Substitutions in a minibinder against a Demequina META domain protein

The target is a META domain-containing protein from Demequina: MAVTTRWIAASAAGLVLMMSGCSSSTAPDPVGTWGAADNANPQLILSSDGTVTGTDGCNTLNGNWTLEGDTVEFGPFASTRMACPDVDTWLANAVSATIDFDAMHLMDSTGAQLGTLDKQES

The starting binder is a miniprotein of 64 residues: SNYKVEKEDGNIYIYFDDPKEIEVIKEFFKKKGLDPDKFSHEEFSKLSYEDMEELYEKLKKANQ

This is the structural model for those sequences.
């Protein structure tokens, strides 16, 4: 009778390492309210149905968003065009954003940073 | 003539400083169940992009 035996080895079984589980990248969550709840300040509200509404501090912004990898992509905006000479309406130029914890960083069509909106607690 | 609505690369821009256009917008608000007497930023923010696109078409027709 061969002895045996032994048990090889099954030691490899202990390799179930959580190696892939060690990737601690936080997935961005675009859904929420970004920016202060004040019509004089830029704000975006992203909904789970892919809609975005908001204001650039002067006019409404109504549109849609998708998540492409780690980048939020905005579709075209429909907006009102009122004059607000003392308001910097930079948010109206946004075409994409990245999320870094509770900060949304908005970029224009050239990839230049426009500004940042902080996530609000509802 | 001043062009009151524009669409460029899918972006829609609605100007409303003409009484005729204001009446078109108020009737549209009634159709959507919005308050036509609250002709304001808050009421516009309740419209979807698709609603604004429909409004753009109505305003464009009214200006022809």
């Amino acid at each position: 009778m061969a002895v045996t035996t032994r048990w090889i080895a099954a030691s490899a079984a202990g390799l179930v390492l959580m190696m892939s589980g060690c990737s601690s990248s936080t997935a961005p969550d675009p859904v929420g309210t970004w920016g202060a709840a004040d019509n004089a300040n830029p704000q975006l509200i992203l909904s789970s149905d892919g809609t975005v509404t908001g204001t650039d501090g002067c006019n409404t912004l109504n549109g849609n968003w998708t998540l492409e990898g780690d980048t939020v992509e905005f579709g075209p905006f429909a907006s009102t065009r009122m004059a607000c000479p003392d308001v910097d309406t930079w948010l109206a130029n946004a075409v994409s954003a990245t999320i870094d914890f509770d900060a949304m960083h908005l970029m224009d069509s050239t990839g230049a940073q426009l500004g940042t909106l902080d996530k609000q607690e509802s | 003539s001043n062009y009151k609505v524009e669409k460029e690369d899918g972006n829609i821009y609605i100007y409303f400083d003409d009484p005729k256009e204001i009446e078109v917008i108020k009737e549209f608000f009634k159709k959507k169940g919005l308050d036509p007497d609250k002709f304001s930023h808050e009421e516009f923010s309740k419209l979807s992009y698709e609603d604004m696109e429909e409004l753009y078409e109505k305003l464009k027709k009214a200006n022809q």

The site has two neighboring parts. Along the target stretch from Pro76 to Met82, the binder's first strand pairs backbone to backbone through Ile12 and Ile14, while Tyr49 and Met52 of its third helix lie against target Ala78 and its neighbors. Beside this, the binder's second helix brings His41 and Phe44 to a polar surface around target Thr60 and Asn62. Every structure and binding outcome here is a computed prediction, and none comes from an experiment. Each variant is made from, and compared with, the reference, which is the best design so far.

1. Changing binder asparagine 11 to glutamine and glutamate 50 to methionine is predicted to diminish binding. In the reference, Asn11 sits in the loop before the first strand, resting on target Pro76 and hydrogen bonding to the backbone of target Phe77. Glu50, in the third helix, only grazes target Asn64. The variant has no reliable modelled pose, so its contacts are unknown and the loss cannot be assigned to either substitution.

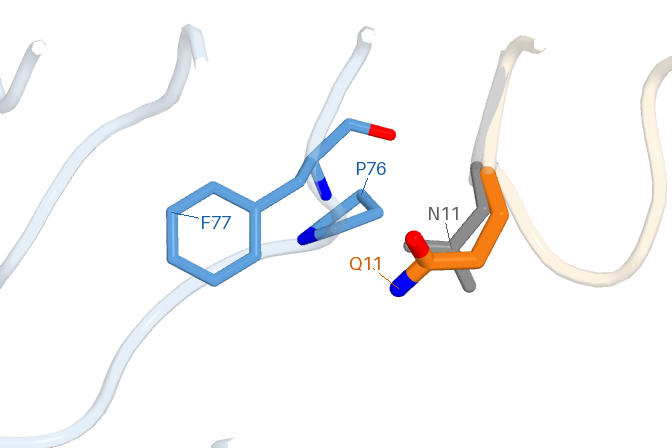
Asparagine 11 to glutamine beside target Pro76 and Phe77, with the old side chain in gray, the new one in orange and target residues in blue. Only one of the repeated predictions is pictured each time, with dashes for its possible hydrogen bonds; only those that persist from model to model count as bonds in the text.

2. Isoleucine 14 to alanine, in the binder's first strand, is computed to be strongly unfavorable. Ile14 forms backbone hydrogen bonds with target Ser79 and Arg81, and the variant cannot be placed on the target with confidence. Alanine has the same backbone groups, so the side chain presumably matters indirectly: branched isoleucine favors a strand and may help hold this one in shape.

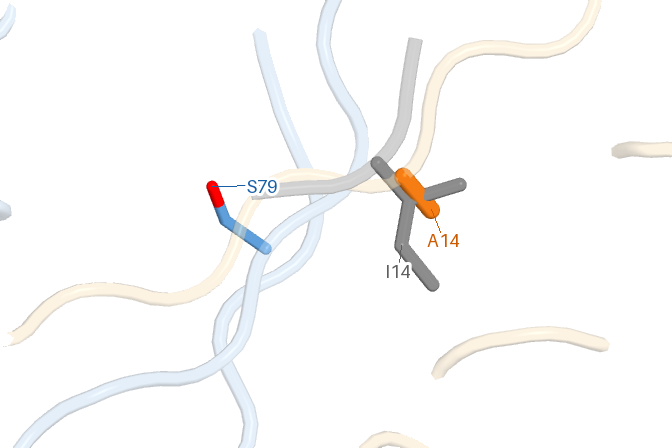
Isoleucine 14 to alanine, shown with target Ser79.

3. Replacing isoleucine 12 with glycine in the same strand is predicted to diminish binding. Binder Ile12 pairs with the backbone of target Phe77 and Ser79 and leans on target Ala78. No dependable pose emerges for the variant. Glycine removes the side chain and frees the backbone, which probably makes an ordered strand harder to maintain.

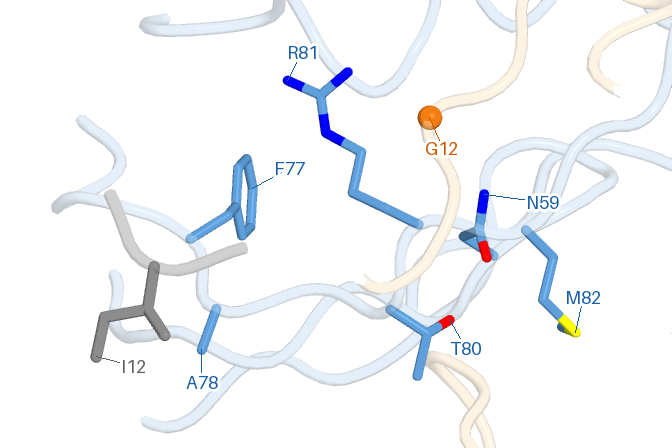
Isoleucine 12 to glycine, with the variant laid onto the reference pose near target Phe77, Ala78 and Thr80.

4. Histidine 41 to proline together with tyrosine 49 to isoleucine is computed to be highly unfavorable. Binder His41 hydrogen bonds to the backbone of target Cys58 and touches Asn59 and Thr60, while binder Tyr49 covers target Pro76, Phe77 and Ala78. The variant's placement is uncertain. Proline could disturb the second helix, and isoleucine lacks the broad face of tyrosine, but their effects cannot be separated here.

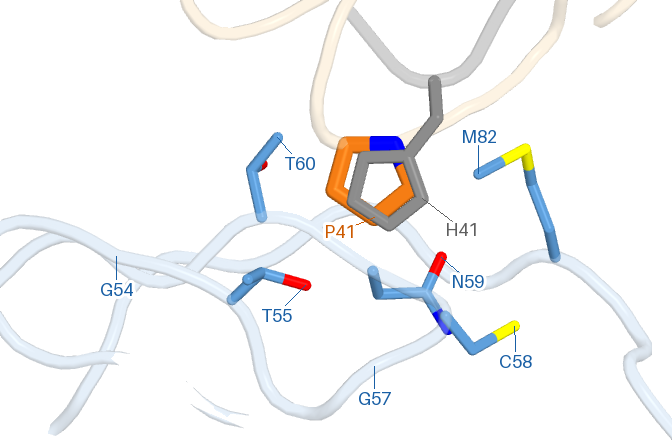
Histidine 41 to proline near target Thr55, Cys58, Asn59 and Thr60.

5. With asparagine 11 to lysine and tyrosine 13 to phenylalanine, predicted binding is about unchanged. Binder Lys11 still meets target Pro76 but lacks the hydrogen bond to Phe77. In the first strand, Phe13 lies against target Arg81 as tyrosine does. Neither that hydrogen bond nor the tyrosine hydroxyl seems essential, unless the two changes offset each other. The starting design remains the reference.

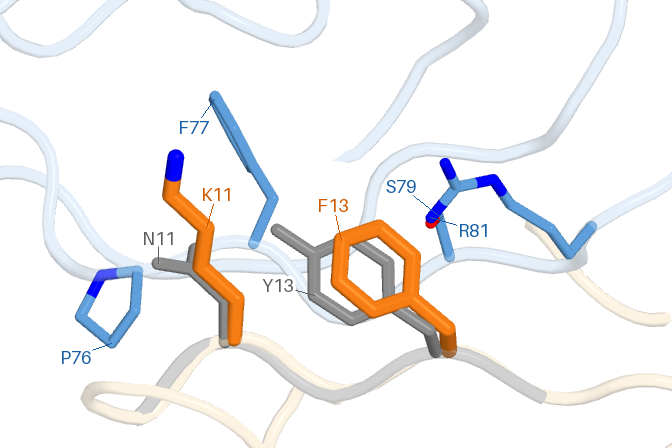
Asparagine 11 to lysine and tyrosine 13 to phenylalanine, with target Pro76, Phe77, Ser79 and Arg81.

6. Serine 45 to asparagine, in the binder's second helix, is predicted to boost binding. Serine scarcely reaches target Thr53, Thr60 and Asn62. Asparagine settles against target Thr53 and Gly54 and hydrogen bonds to Asn62 and to the backbone of Gly54 and Leu61. Its amide can both donate and accept hydrogen bonds, and the added length appears to bring these polar groups within reach. Elsewhere, binder His41 gains contact with target Thr55, and binder Ile12 adds a backbone hydrogen bond to target Ser79. This variant becomes the reference.

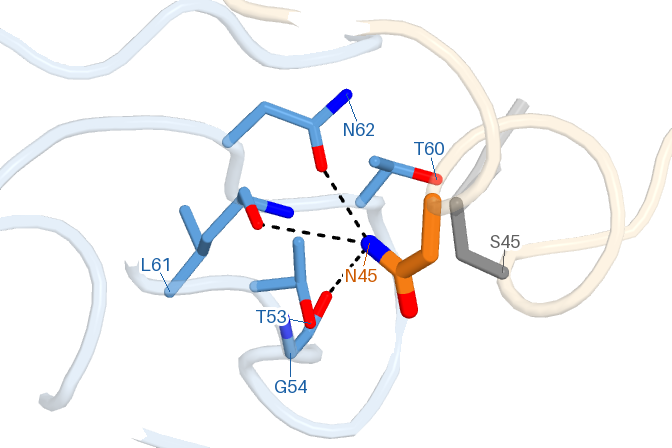
Serine 45 to asparagine among target Thr53, Gly54, Thr60, Leu61 and Asn62.

7. The pair glycine 10 to aspartate and tyrosine 13 to arginine is computed to be unfavorable. In the binder's loop, Gly10 only brushes target Pro76 and Phe77. Asp10 makes fuller contact with that proline, while binder Asn11 loses its own. Arg13 still lies against target Arg81, now placing two positive charges close together. Repulsion is a plausible cause, although losing a flexible loop glycine may also contribute.

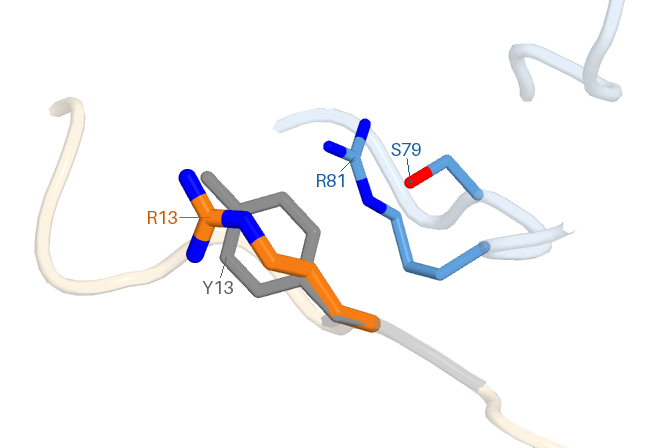
Tyrosine 13 to arginine beside target Ser79 and Arg81.

8. Changing isoleucine 14 to tryptophan and asparagine 45 to threonine is predicted to diminish binding sharply. The substitutions affect both the strand paired with target Ser79 and Arg81 and the amide bonded to target Gly54, Leu61 and Asn62, and no trustworthy pose results. Tryptophan may be too bulky for its place and threonine too short for those hydrogen bonds, but either could account for the loss.

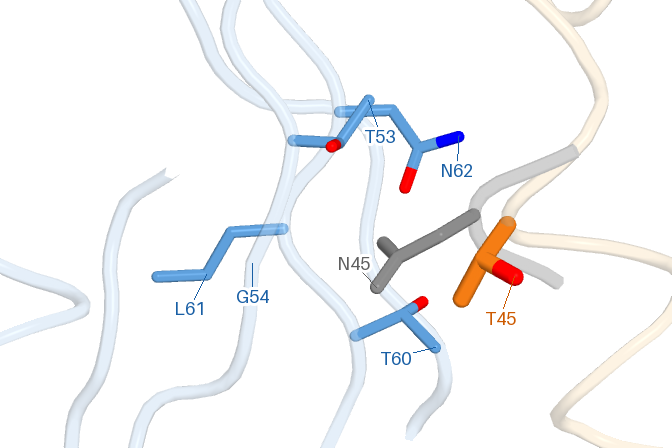
Asparagine 45 to threonine, with target Thr53, Gly54, Thr60, Leu61 and Asn62.

9. Lysine 4 to asparagine combined with phenylalanine 16 to methionine is computed to be favorable. Binder position 4 lies in a loop and makes no lasting target contact with either side chain. Met16, in the loop after the first strand, rests on target Thr80 and Met82 just as Phe16 does. Flexible methionine may fit this surface more easily than a rigid ring, but the contacts do not reveal which substitution helps. Both are carried into the new reference.

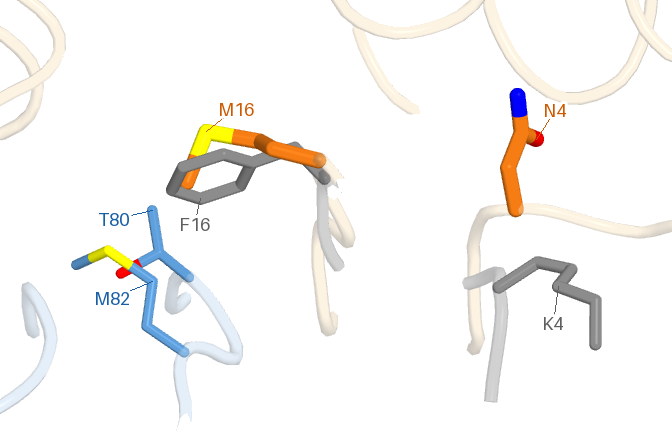
Phenylalanine 16 to methionine and lysine 4 to asparagine, with target Thr80 and Met82.

10. A variant with histidine 41 to proline and asparagine 45 to glutamine is predicted to diminish binding. In the current reference, binder His41 lies against target Thr55 and Thr60, whereas proline only skims Cys58, Thr60 and Met82. Binder Gln45 keeps the contact and hydrogen bond with target Gly54. It loses the contact with Thr53 and the bonds that Asn45 makes in this reference to Thr60, Leu61 and Asn62. Both changes thin out the second helix's contacts.

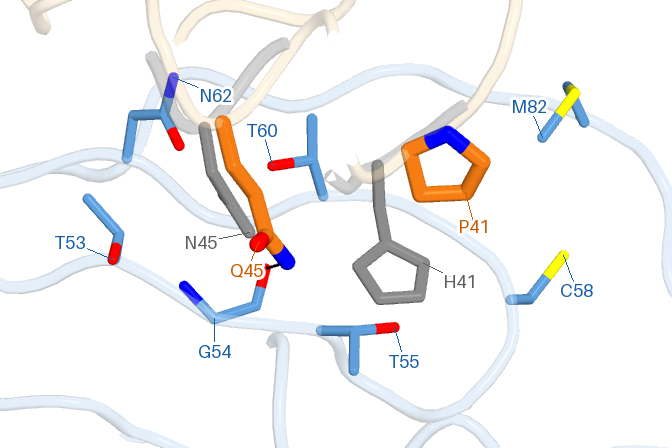
Asparagine 45 to glutamine and histidine 41 to proline near target Gly54, Thr55, Thr60 and Asn62.

11. Valine 5 to proline, in the loop near the binder's amino terminus, is predicted to boost binding. Neither residue has a persistent contact with the target, but the interface shifts elsewhere. Binder Asn11 trades its packing against target Pro76 for Phe77, and target Ser79 gains contact with binder Tyr13 while losing binder Met52. Proline restricts the backbone and may help position the strand that follows, though the contacts give no direct explanation. Pro5 joins the reference.

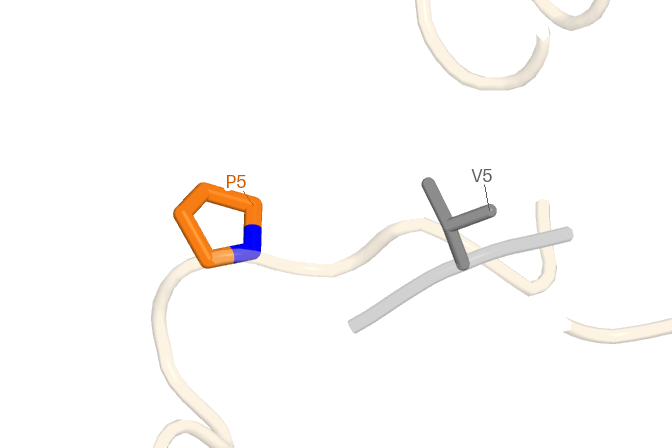
Valine 5 to proline, with the earlier binder laid onto the variant's pose and no target residue near enough to draw.

12. Shortening tyrosine 13 to alanine is computed to be unfavorable. Binder Tyr13 spans target Ser79 and Arg81, while alanine touches only Arg81. Binder Asn11 also moves back from target Phe77 to Pro76, and binder Met52 regains target Ser79. Given the neutral variant containing Phe13, this suggests that an aromatic ring is useful for covering the neighboring target strand.

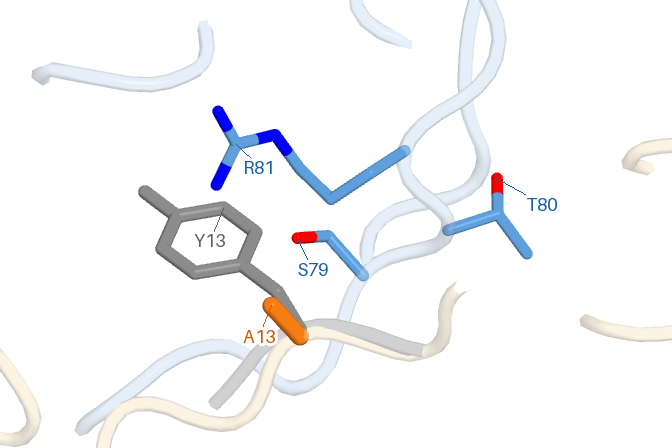
Tyrosine 13 to alanine opposite target Ser79, Thr80 and Arg81.

13. Asparagine 45 to arginine is predicted to diminish binding greatly. Binder Arg45 touches target Gly54 and Thr60 and reaches out to hydrogen bond with Gln43, but the bonds to Gly54, Thr60, Leu61 and Asn62 are gone. Other contacts rearrange: binder Glu6 forms a salt bridge with target Arg81, and binder His41 leaves target Thr55 and bonds to Thr80. These gains apparently cannot replace the close fit of the short amide.

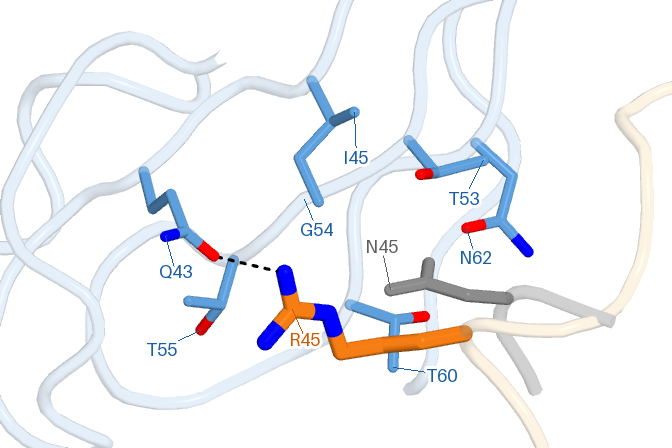
Asparagine 45 to arginine, with target Gln43, Gly54, Thr60 and Asn62.

14. On its own, asparagine 45 to glutamine is computed to be strongly unfavorable. Binder Gln45 retains the hydrogen bond to the backbone of target Gly54 and touches Thr60, but no longer bonds to Thr60, Leu61 or Asn62. Glutamine carries the same amide one methylene farther out, so the result suggests that this site selects for length as well as chemistry.

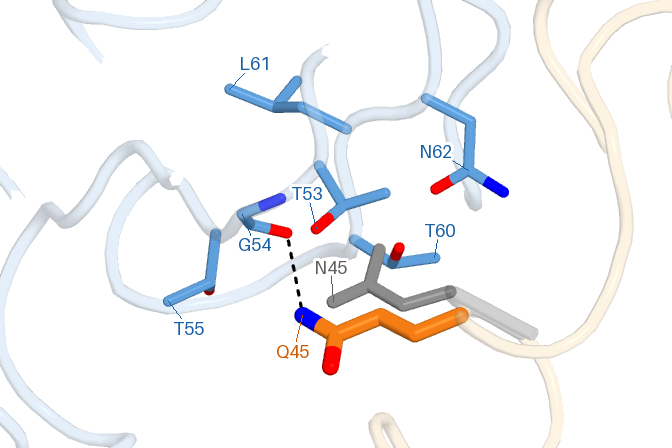
Asparagine 45 to glutamine among target Gly54, Thr60, Leu61 and Asn62.

15. Leucine 47 to phenylalanine, in the loop between the binder's second and third helices, is predicted to diminish binding. Both residues hydrogen bond through their backbone to target Asn62, so the contacts leave the result unexplained. The larger ring may simply fit less well within the binder.

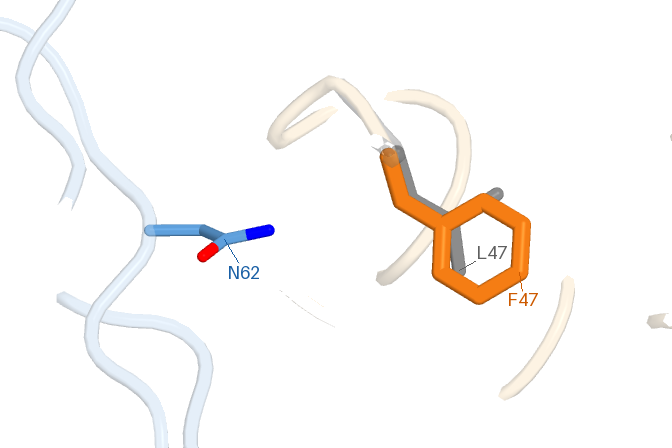
Leucine 47 to phenylalanine next to target Asn62.

16. Changing tyrosine 15 to valine, just past the binder's first strand, is computed to be roughly neutral. Valine touches target Arg81 as tyrosine does, and binder Met52 picks up contact with target Ser79. An aromatic ring seems unnecessary here, but with no predicted gain the reference keeps Tyr15.

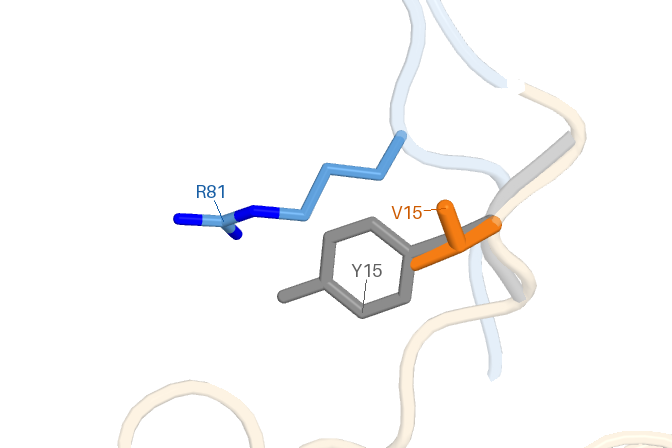
Tyrosine 15 to valine beside target Arg81.

17. Histidine 41 to proline, as a single substitution, is computed to be unfavorable. Binder Pro41 keeps contact with target Thr60 but loses Thr55. Farther away, binder Asn11 shifts its packing from target Phe77 to Pro76, and binder Tyr13 loses target Ser79. Proline's compact ring probably cannot cover the surface that histidine does, and it may alter the helix as well.

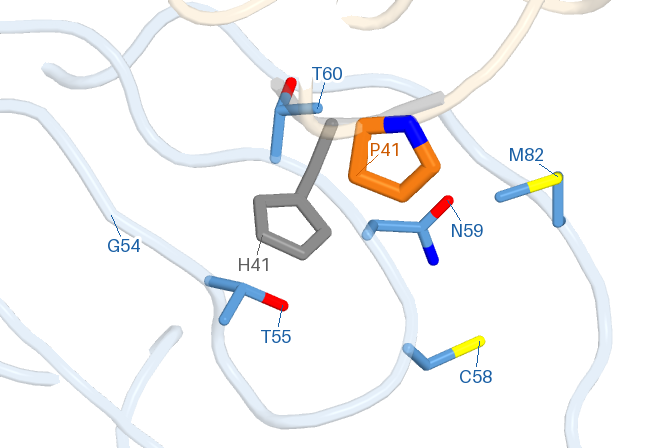
Histidine 41 to proline, shown with target Thr55, Cys58 and Thr60.

18. Histidine 41 to isoleucine is predicted to diminish binding. Isoleucine touches the same target residues, Thr55 and Thr60. However, binder Asn45 loses its hydrogen bond to the backbone of target Leu61, and binder Asn11 and Tyr13 lose their packing against target Phe77 and Ser79, respectively. A branched, nonpolar side chain may seat the helix differently from a flat, polar ring, even when its immediate neighbors stay the same.

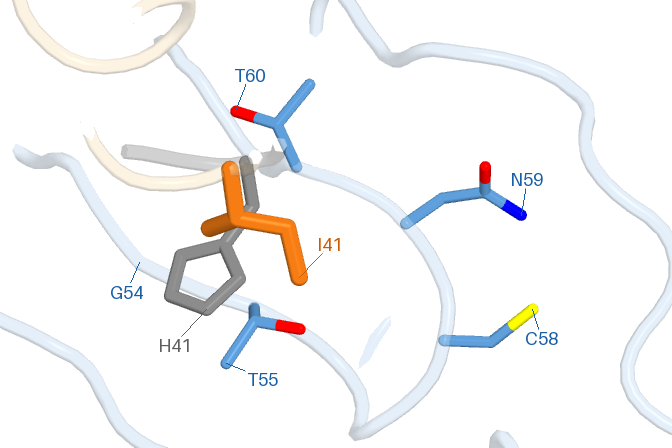
Histidine 41 to isoleucine near target Gly54, Thr55 and Thr60.

19. Asparagine 11 to isoleucine with histidine 41 to tyrosine is computed to be highly unfavorable. In the reference, binder Asn11 touches target Phe77 and bonds to its backbone, and binder His41 lies on target Thr55 and Thr60. The variant cannot be positioned reliably. Isoleucine has no side-chain group for that bond, and tyrosine may be too large for the histidine's place, but the share of each is unknown.

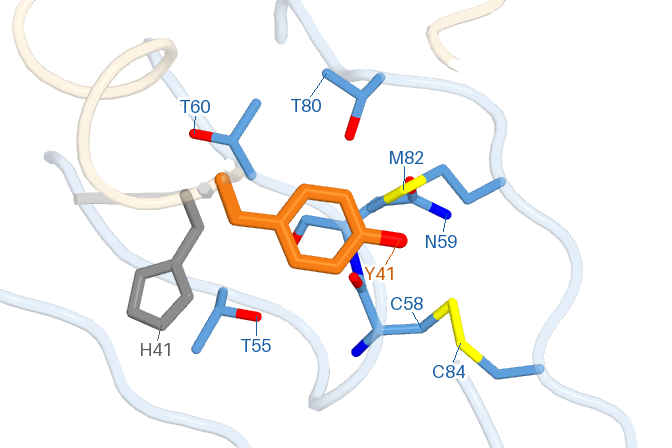
Histidine 41 to tyrosine, with the variant laid onto the reference pose near target Thr55, Cys58, Thr60 and Met82.

The best design overall is variant 11, which carries lysine 4 to asparagine, valine 5 to proline, phenylalanine 16 to methionine and serine 45 to asparagine. It is predicted to bind far better than the starting design, and its interface is modelled with confidence.

Its sequence is: SNYNPEKEDGNIYIYMDDPKEIEVIKEFFKKKGLDPDKFSHEEFNKLSYEDMEELYEKLKKANQ

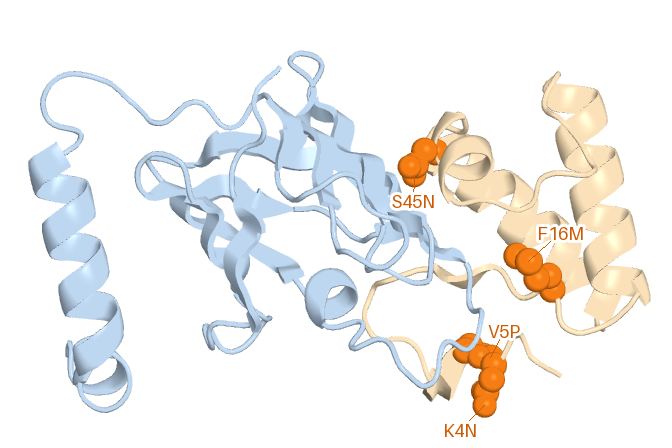
The whole final complex, with the target in pale blue, the binder in pale orange and the side chains that differ from the start as orange spheres.

Against this target, the predictions favor a binder that pairs a well-formed strand with target Phe77, Ser79 and Arg81. They favor isoleucine at binder positions 12 and 14, even though the pairing uses backbone atoms, and an aromatic ring at 13. Around the strand, the best design places Met16 on target Thr80 and Met82, and Tyr49 and Met52 around target Ala78. Position 15 accepts valine, and position 11 accepts lysine when accompanied by Phe13. Away from the interface, proline is favored at position 5, while Asn4 and Met16 are supported only as a pair.

On the polar part of the site, the predictions favor asparagine at binder position 45, whose short amide reaches target Gly54, Thr60, Leu61 and Asn62. They also favor histidine at 41, against target Thr55 and Thr60, and leucine over phenylalanine at 47. Binder Phe44 bridges target Thr60 and Thr80, though no variant tests it. The changes they argue against are stripping side chains from the strand, lengthening residue 45, replacing His41 with proline or isoleucine and, less certainly, putting a positive charge beside target Arg81.